# A nanobody interface on a bacterial GIY-YIG nuclease superfamily protein

The nanobody covers a surface of a bacterial GIY-YIG nuclease superfamily protein where strands, helices and loops present a mixture of charged and hydrophobic side chains. All structures and binding effects described here are computed, and none has been tested experimentally.

Target sequence: MLLQVSMMYVYILKSLKIPERYYVGSTHDLKRRLKEHNAGYSHHTNRYKPWRIELYLGFTDERKARKFETYLKSGSGRAFAKMHF

Starting nanobody: QVQLQESGGGLVQAGGSLRLSCAASGRTSSINEMAWFRQTPGKEREFVAAIDFVLEVTLYADSVKGRLTISRGNAKNTVSLQMNVLKPDDTAVYYCAAHDPLYINGYRYWGQGTQVTVSS

This is the structural model for those sequences.
Amino acid sequence: MLLQVSMMYVYILKSLKIPERYYVGSTHDLKRRLKEHNAGYSHHTNRYKPWRIELYLGFTDERKARKFETYLKSGSGRAFAKMHF
Amino acid sequence: QVQLQESGGGLVQAGGSLRLSCAASGRTSSINEMAWFRQTPGKEREFVAAIDFVLEVTLYADSVKGRLTISRGNAKNTVSLQMNVLKPDDTAVYYCAAHDPLYINGYRYWGQGTQVTVSS
Repeated sequence: MLLQVSMMYVYILKSLKIPERYYVGSTHDLKRRLKEHNAGYSHHTNRYKPWRIELYLGFTDERKARKFETYLKSGSGRAFAKMHF
Repeated sequence: QVQLQESGGGLVQAGGSLRLSCAASGRTSSINEMAWFRQTPGKEREFVAAIDFVLEVTLYADSVKGRLTISRGNAKNTVSLQMNVLKPDDTAVYYCAAHDPLYINGYRYWGQGTQVTVSS
């Protein structure tokens, strides 16, 4: 059996409807989560669908992924993302 | 460094079909996503459809779901837009766009556009 690493992704979506709108989230499955956002299953993202993935970062440690997600959702993290992404 | 060339535009009657094509040439090795946008005079450019080659995901504007289909062409970095049941509201210049992950913030490369005119 080959080694299988379970990755947690922290991702940034950008709205194709309203270009300035972006959303930060995390998931084990980027493709499925993107489909869910674009199908309107999330209150936070339905208004600005469709979304595309601008970037994602993979973490082997889920706690670090959640910390980074929390950072990107903070005031300083939003400023960082707006400046660099 | 990347050039996009649209083809397939023209005049079509309402209810008809049209197939647009876009080919990327030049330094295309990093292109991971291609898209179609459209624009009518006096309005901002509007998203139509996109295909992500890495994640293998297609995306559509709500206004075109079920009528327009983006697909990967036979040649590398080629996409097409199959347009069915066309309406006069679909009249626009259609632009091909490409995302290069080396250049963060959306689509860096754009074609010159191809006119689609749908008559009633």

Numbering is sequential along each chain and follows no antibody scheme. In the starting model, binder Glu33 and Asp62 form salt bridges with target Arg52 and Lys49, respectively. CDR2 reaches the target helix at Lys31, while CDR3 touches target Lys14, Leu16, Arg52, Glu54 and Phe85. Each step modifies the parent sequence, meaning the best design so far, and only improvements are carried forward.

## The strand around target Arg52 and its flanks

Step 1, Leu59 to Thr with Ile104 to Val, is a predicted regression from the parent sequence. Binder Leu59 rests against target Arg52 and binder Ile104 against target Phe85, whereas the variant has no reliable placement. Both substitutions remove hydrophobic surface, a plausible cause that cannot be assigned to either alone.

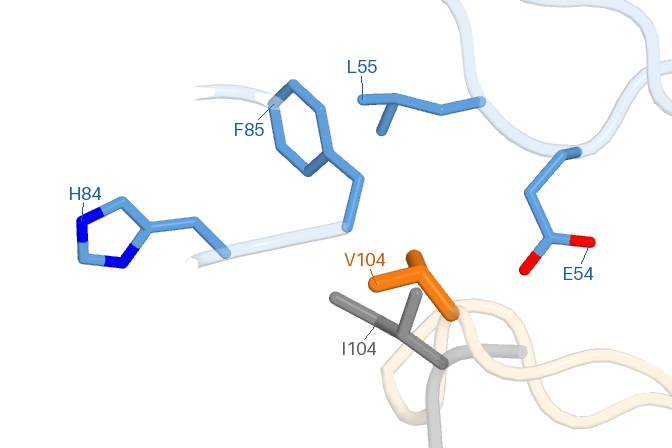
Ile104 to Val near target His84 and Phe85, with the old side chain gray, the new one orange and target residues blue. In every panel, a dashed line is a polar contact in that particular model; the text counts only contacts that most of the models share.

With Glu33 to Gln in step 2, predicted binding gets better. The salt bridge to target Arg52 becomes a hydrogen bond, and the new CDR1 side chain also bonds to the backbone of target Ile53. An amide can donate hydrogen bonds where a carboxylate cannot, which may explain the gain even though binder Asp62 loses its salt bridge to target Lys49. Gln33 is carried forward.

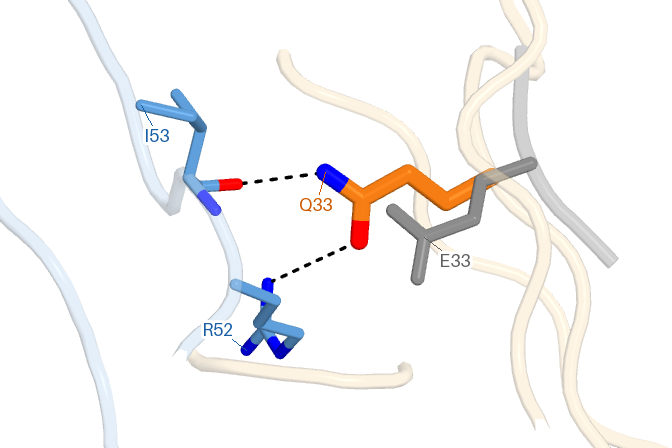
Glu33 to Gln beside target Arg52 and Ile53.

As a result of Asn105 to Ala and Gly106 to Ser in step 3, computed affinity decreases. Both original CDR3 residues only graze the target around Lys14 and Glu54. Binder Ala105 makes no lasting contact, while Ser106 gains a hydrogen bond to target Arg52, so the contacts do not readily explain the decline.

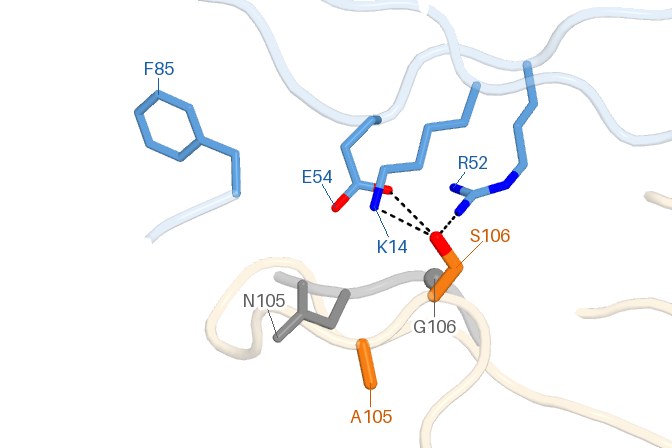
Asn105 to Ala and Gly106 to Ser near target Lys14, Arg52, Glu54 and Phe85.

Once step 4 introduces Gln33 to Glu and Ile104 to Leu, the nanobody is predicted to bind more loosely. Binder Glu33 recovers its salt bridge with target Arg52 but gives up the bond to the Ile53 backbone. Binder Leu104 lies against target Glu54 and Phe85, and binder His99 and Asn105 gain hydrogen bonds. Given step 2, the reversal at position 33 is the likelier cause.

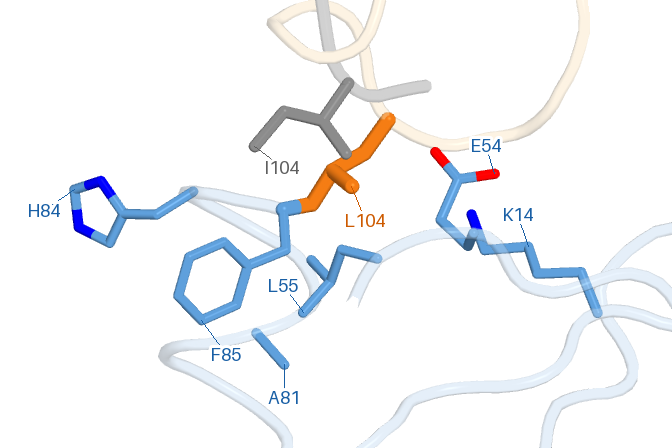
Ile104 to Leu near target Glu54, His84 and Phe85.

The Gly106 to Tyr variant of step 5 is a far weaker predicted binder than the parent sequence. Binder Gly106 skims target Lys14, Arg52 and Glu54, and with tyrosine the complex cannot be modeled with confidence. The loop probably lacks room for a ring here, or needs glycine's backbone freedom.

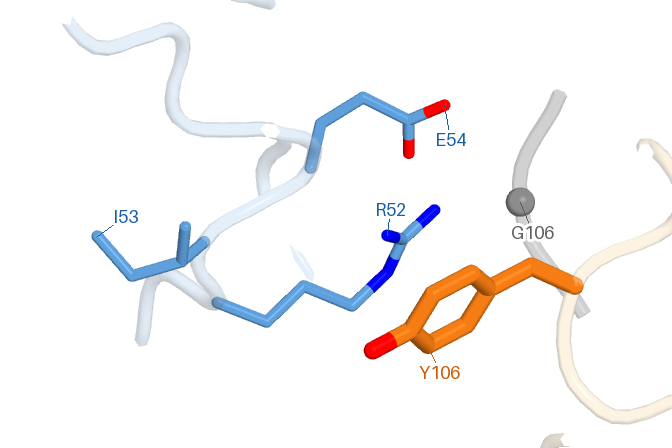
Gly106 to Tyr beside target Arg52, Ile53 and Glu54.

## The helix at target Lys31 and the CDR3 contacts

Step 6, combining Leu55 to Tyr, Leu59 to Ile and Asn105 to Ser, is a large predicted regression. Binder Tyr55 keeps leucine's contact with target Leu30 and its backbone hydrogen bond to Lys31, and adds packing against target Lys31, Ile53 and Tyr56. Binder Ile59 adds target Pro50 to its contacts, and the Ser105 backbone bonds to target Glu54. These extra contacts leave the loss unexplained.

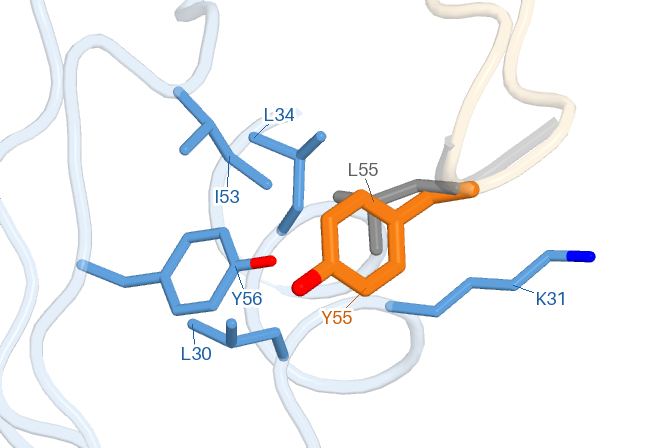
Leu55 to Tyr among target Leu30, Lys31, Ile53 and Tyr56.

With Val54 to Thr, Leu55 to Ser and Tyr107 to Ile in step 7, modeled binding gets much worse. In the parent sequence, Val54 brushes target Tyr56, Leu55 meets target Leu30, and Tyr107 covers target Leu16 and Arg52. The variant has no dependable binding geometry, perhaps because CDR2 becomes more polar as CDR3 loses an aromatic ring.

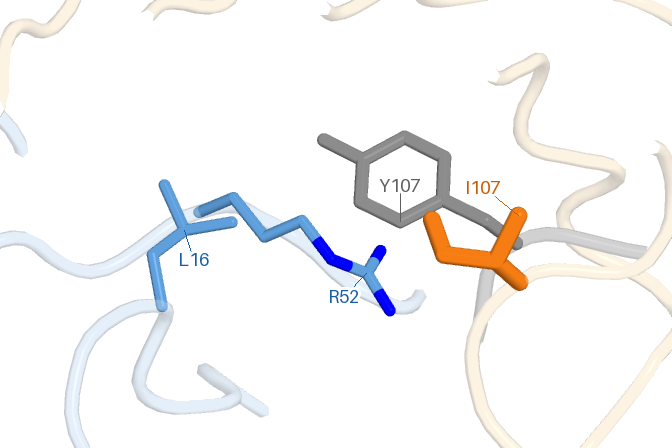
Tyr107 to Ile, overlaid on the parent pose, with target Leu16 and Arg52.

After Asn105 to Ser alone in step 8, predicted affinity holds, and the parent sequence is retained. Glancing contacts with target Lys14, Glu54 and Phe85 give way to a hydrogen bond from the binder backbone to Glu54. This neutral result suggests that the loss in step 6 comes from binder Tyr55, Ile59 or both.

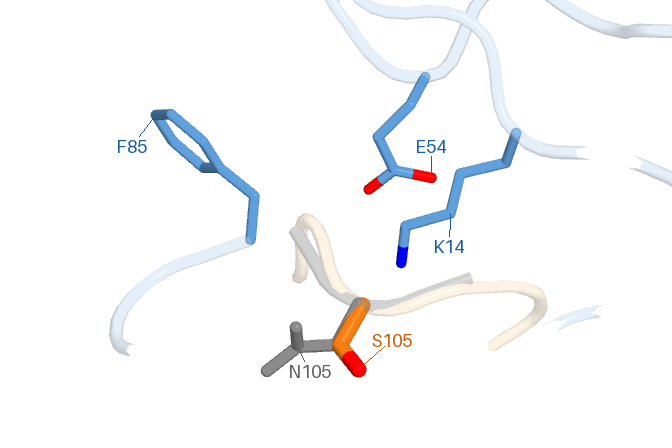
Asn105 to Ser near target Lys14, Glu54 and Phe85.

Once step 9 introduces Leu55 to Arg and His99 to Phe, the nanobody is expected to bind far more loosely. Its position on the target becomes uncertain. Arginine would bring positive charge near target Leu30 and Lys31, and phenylalanine cannot reproduce the hydrogen bond from binder His99 to the target Glu54 backbone. Either could be responsible.

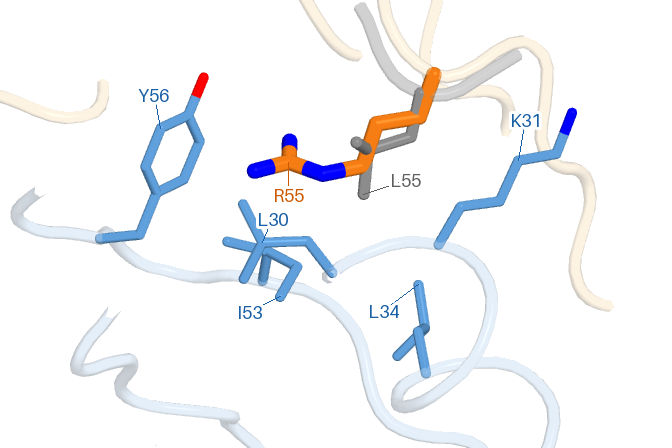
Leu55 to Arg, overlaid on the parent pose, with target Leu30, Lys31 and Ile53.

The Val57 to Phe variant of step 10 is a much weaker predicted binder. Binder Val57 sits against target Lys31, and its replacement leaves no convincing model of the complex. Both side chains are hydrophobic, so size or shape is the probable difficulty beside this helix.

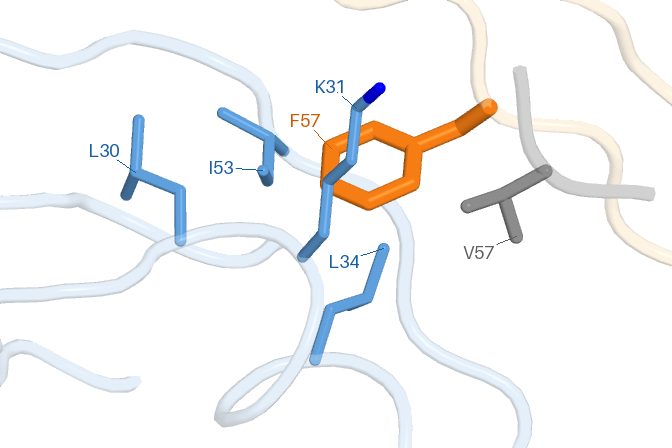
Val57 to Phe near target Leu30, Lys31 and Leu34.

Step 11, Leu55 to Asn with Glu56 to Asp, is a large computed regression. Binder Leu55 packs against target Leu30 while Glu56 scarcely reaches target Lys31, and the variant cannot be placed reliably. Losing the hydrophobic leucine seems the more likely cause, although the substitutions are not separated.

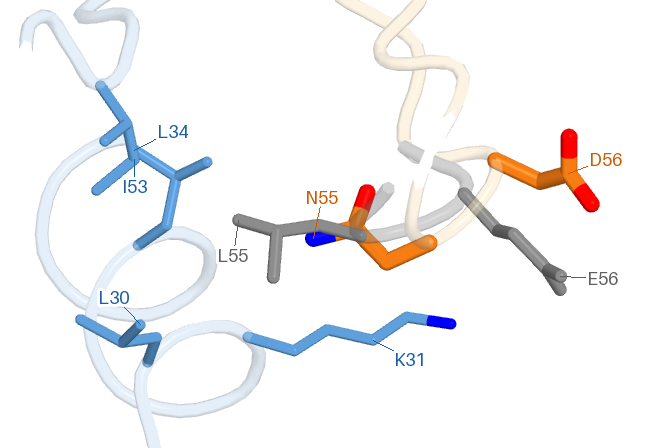
Leu55 to Asn and Glu56 to Asp, overlaid on the parent pose, with target Leu30 and Lys31.

## Target Glu54, Leu16 and the surrounding surface

With His99 to Arg in step 12, predicted binding gets worse. Arginine preserves the hydrogen bond to the target Glu54 backbone and adds packing and a salt bridge with that residue, but it also approaches target Arg52. Elsewhere, target Lys49 regains its salt bridge with binder Asp62 while coming close to binder Lys65. Repulsion between like charges may outweigh the new pairings.

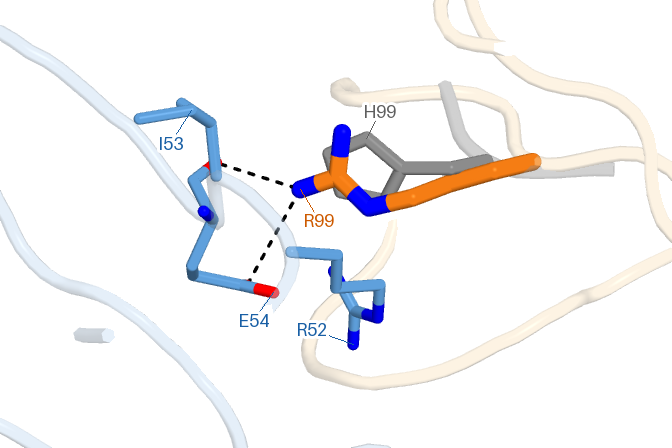
His99 to Arg beside target Arg52, Ile53 and Glu54.

As a result of Ala50 to Phe in step 13, computed affinity falls sharply. Alanine hardly touches target Leu16, whereas the ring presses on both Leu16 and Arg52. Binder Leu59 and Tyr107 lose their packing against target Arg52, although binder Leu55, Val57 and His99 gain contacts. The added bulk appears to displace a better arrangement.

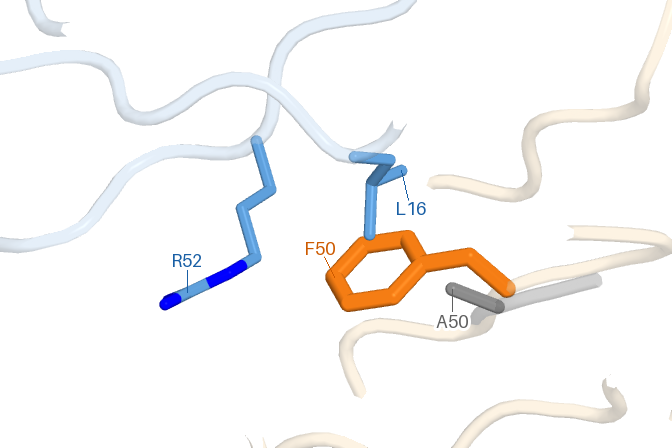
Ala50 to Phe beside target Leu16 and Arg52.

Once step 14 introduces Leu55 to Tyr, Ile104 to Lys and Gly106 to Tyr, the nanobody is predicted to bind much more loosely. The parent's packing against target Leu30 and Phe85 gives way to an uncertain complex. Binder Tyr106 is damaging alone in step 5 and could suffice here, so little can be inferred about the other substitutions.

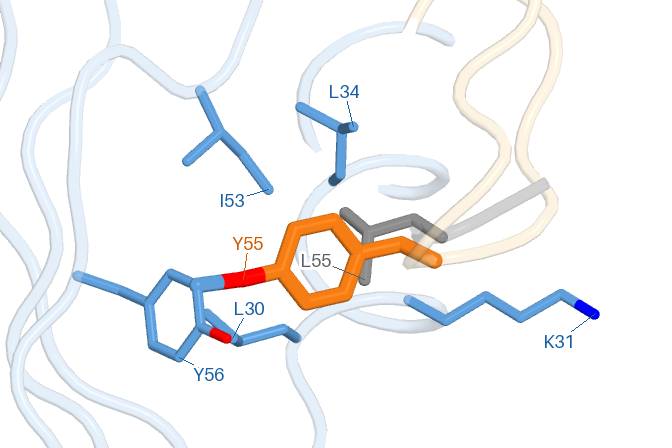
Leu55 to Tyr near target Leu30, Lys31, Leu34 and Tyr56.

## The target's C-terminal end and adjoining contacts

The step 15 variant, Leu59 to Met with Ile104 to Leu, is a stronger predicted binder than the parent sequence. Binder position 59 still lies against target Leu16 and Arg52, and position 104 against target Phe85, while binder Val57 now also reaches target Leu34. A better hydrophobic fit is plausible, but neither substitution can be credited alone. Both are carried forward.

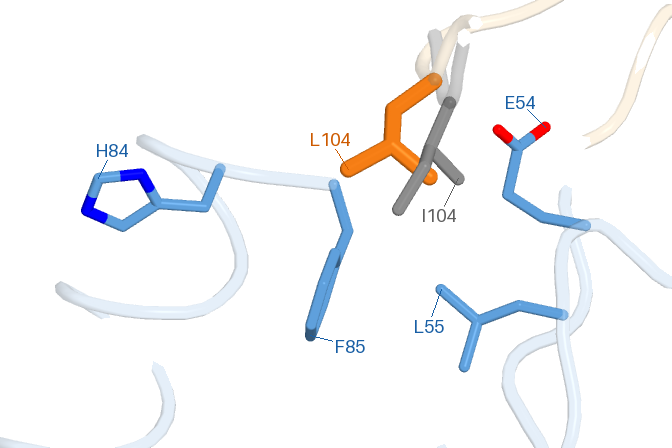
Ile104 to Leu beside target His84 and Phe85.

Step 16, combining Leu104 to Ser, Asn105 to Arg and Tyr107 to Phe, is a predicted improvement. In the current parent, Asn105 hydrogen-bonds to target Lys14 and Glu54. Arg105 instead bonds to the backbone of target Lys82, Met83 and Phe85, where carbonyls at a helix end should suit its positive guanidinium group. It also packs against Phe85, a contact that binder Ser104 gives up. Binder Phe107 keeps the ring against target Leu16 and Arg52, and the bond from binder Gln33 to Arg52, absent in the parent model, returns. Arg105 makes the most visible change, but its contribution is not isolated. All three substitutions are carried forward.

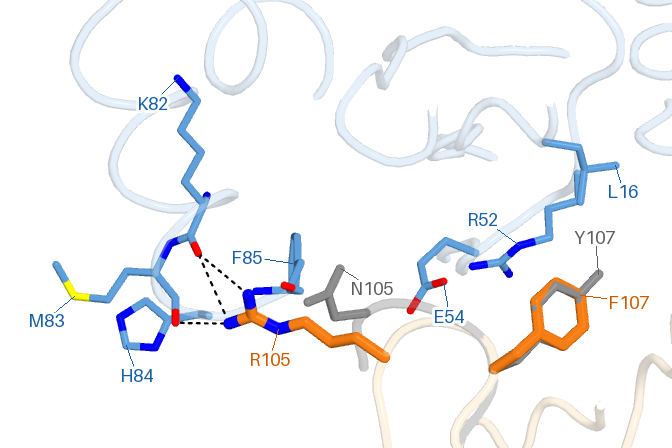
Asn105 to Arg and Tyr107 to Phe with target Leu16, Arg52, Lys82, Met83 and Phe85.

With Val54 to Phe, Val57 to Lys and Gly106 to Pro in step 17, modeled binding gets far worse. No trustworthy pose emerges. Binder Phe54 would add bulk near target Tyr56, and Lys57 would put a positive charge beside target Lys31. Proline restricts the loop and lacks an amide hydrogen, so it may disrupt the backbone bond from binder Gly106 to target Glu54.

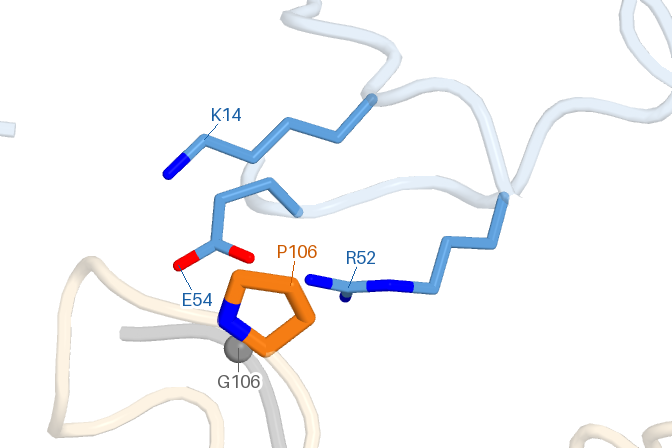
Gly106 to Pro, overlaid on the parent pose, with target Lys14, Arg52 and Glu54.

## The whole interface

The best design comes from step 16 and is predicted to bind far better than the starting nanobody, with a confidently modeled interface. It differs from the start at Gln33, Met59, Ser104, Arg105 and Phe107.

Final nanobody: QVQLQESGGGLVQAGGSLRLSCAASGRTSSINQMAWFRQTPGKEREFVAAIDFVLEVTMYADSVKGRLTISRGNAKNTVSLQMNVLKPDDTAVYYCAAHDPLYSRGFRYWGQGTQVTVSS

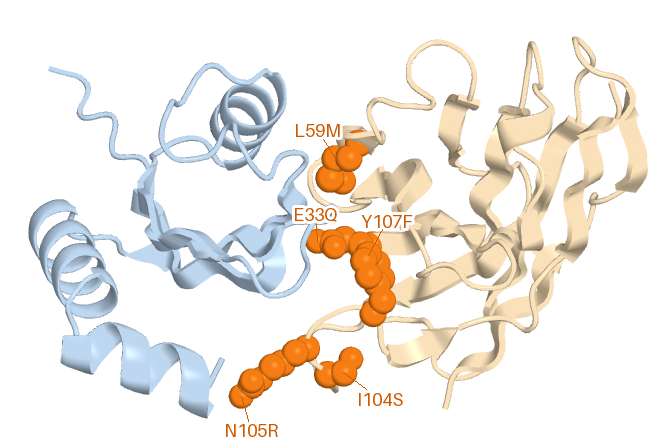
The final complex, with the target pale blue, the binder pale orange and side chains that differ from the start shown as orange spheres.

At the target's central strand, the predictions favor a neutral amide at binder position 33, bonding to target Arg52 and the Ile53 backbone, and glycine at 106, whose backbone meets target Glu54. Nearby they favor hydrophobic cover, with binder Met59 and Phe107 over target Leu16 and Arg52, and framework Phe47 over target Leu16 and Pro50. The helix bearing target Leu30, Lys31 and Leu34 is best matched by the aliphatic binder residues Leu55 and Val57. At the target's C-terminal end, the preferred combination pairs a long hydrogen-bond donor, binder Arg105, with a small Ser104.

The clearest substitutions to avoid, each unfavorable alone in the models, are aromatic rings at binder positions 50, 57 and 106 and arginine at 99. Every replacement of binder Leu55 also accompanies a large predicted loss, though always alongside other substitutions. Added contacts do not reliably improve predicted affinity on this surface, which appears to reward side chains that fit the available space and pair with exposed backbone groups.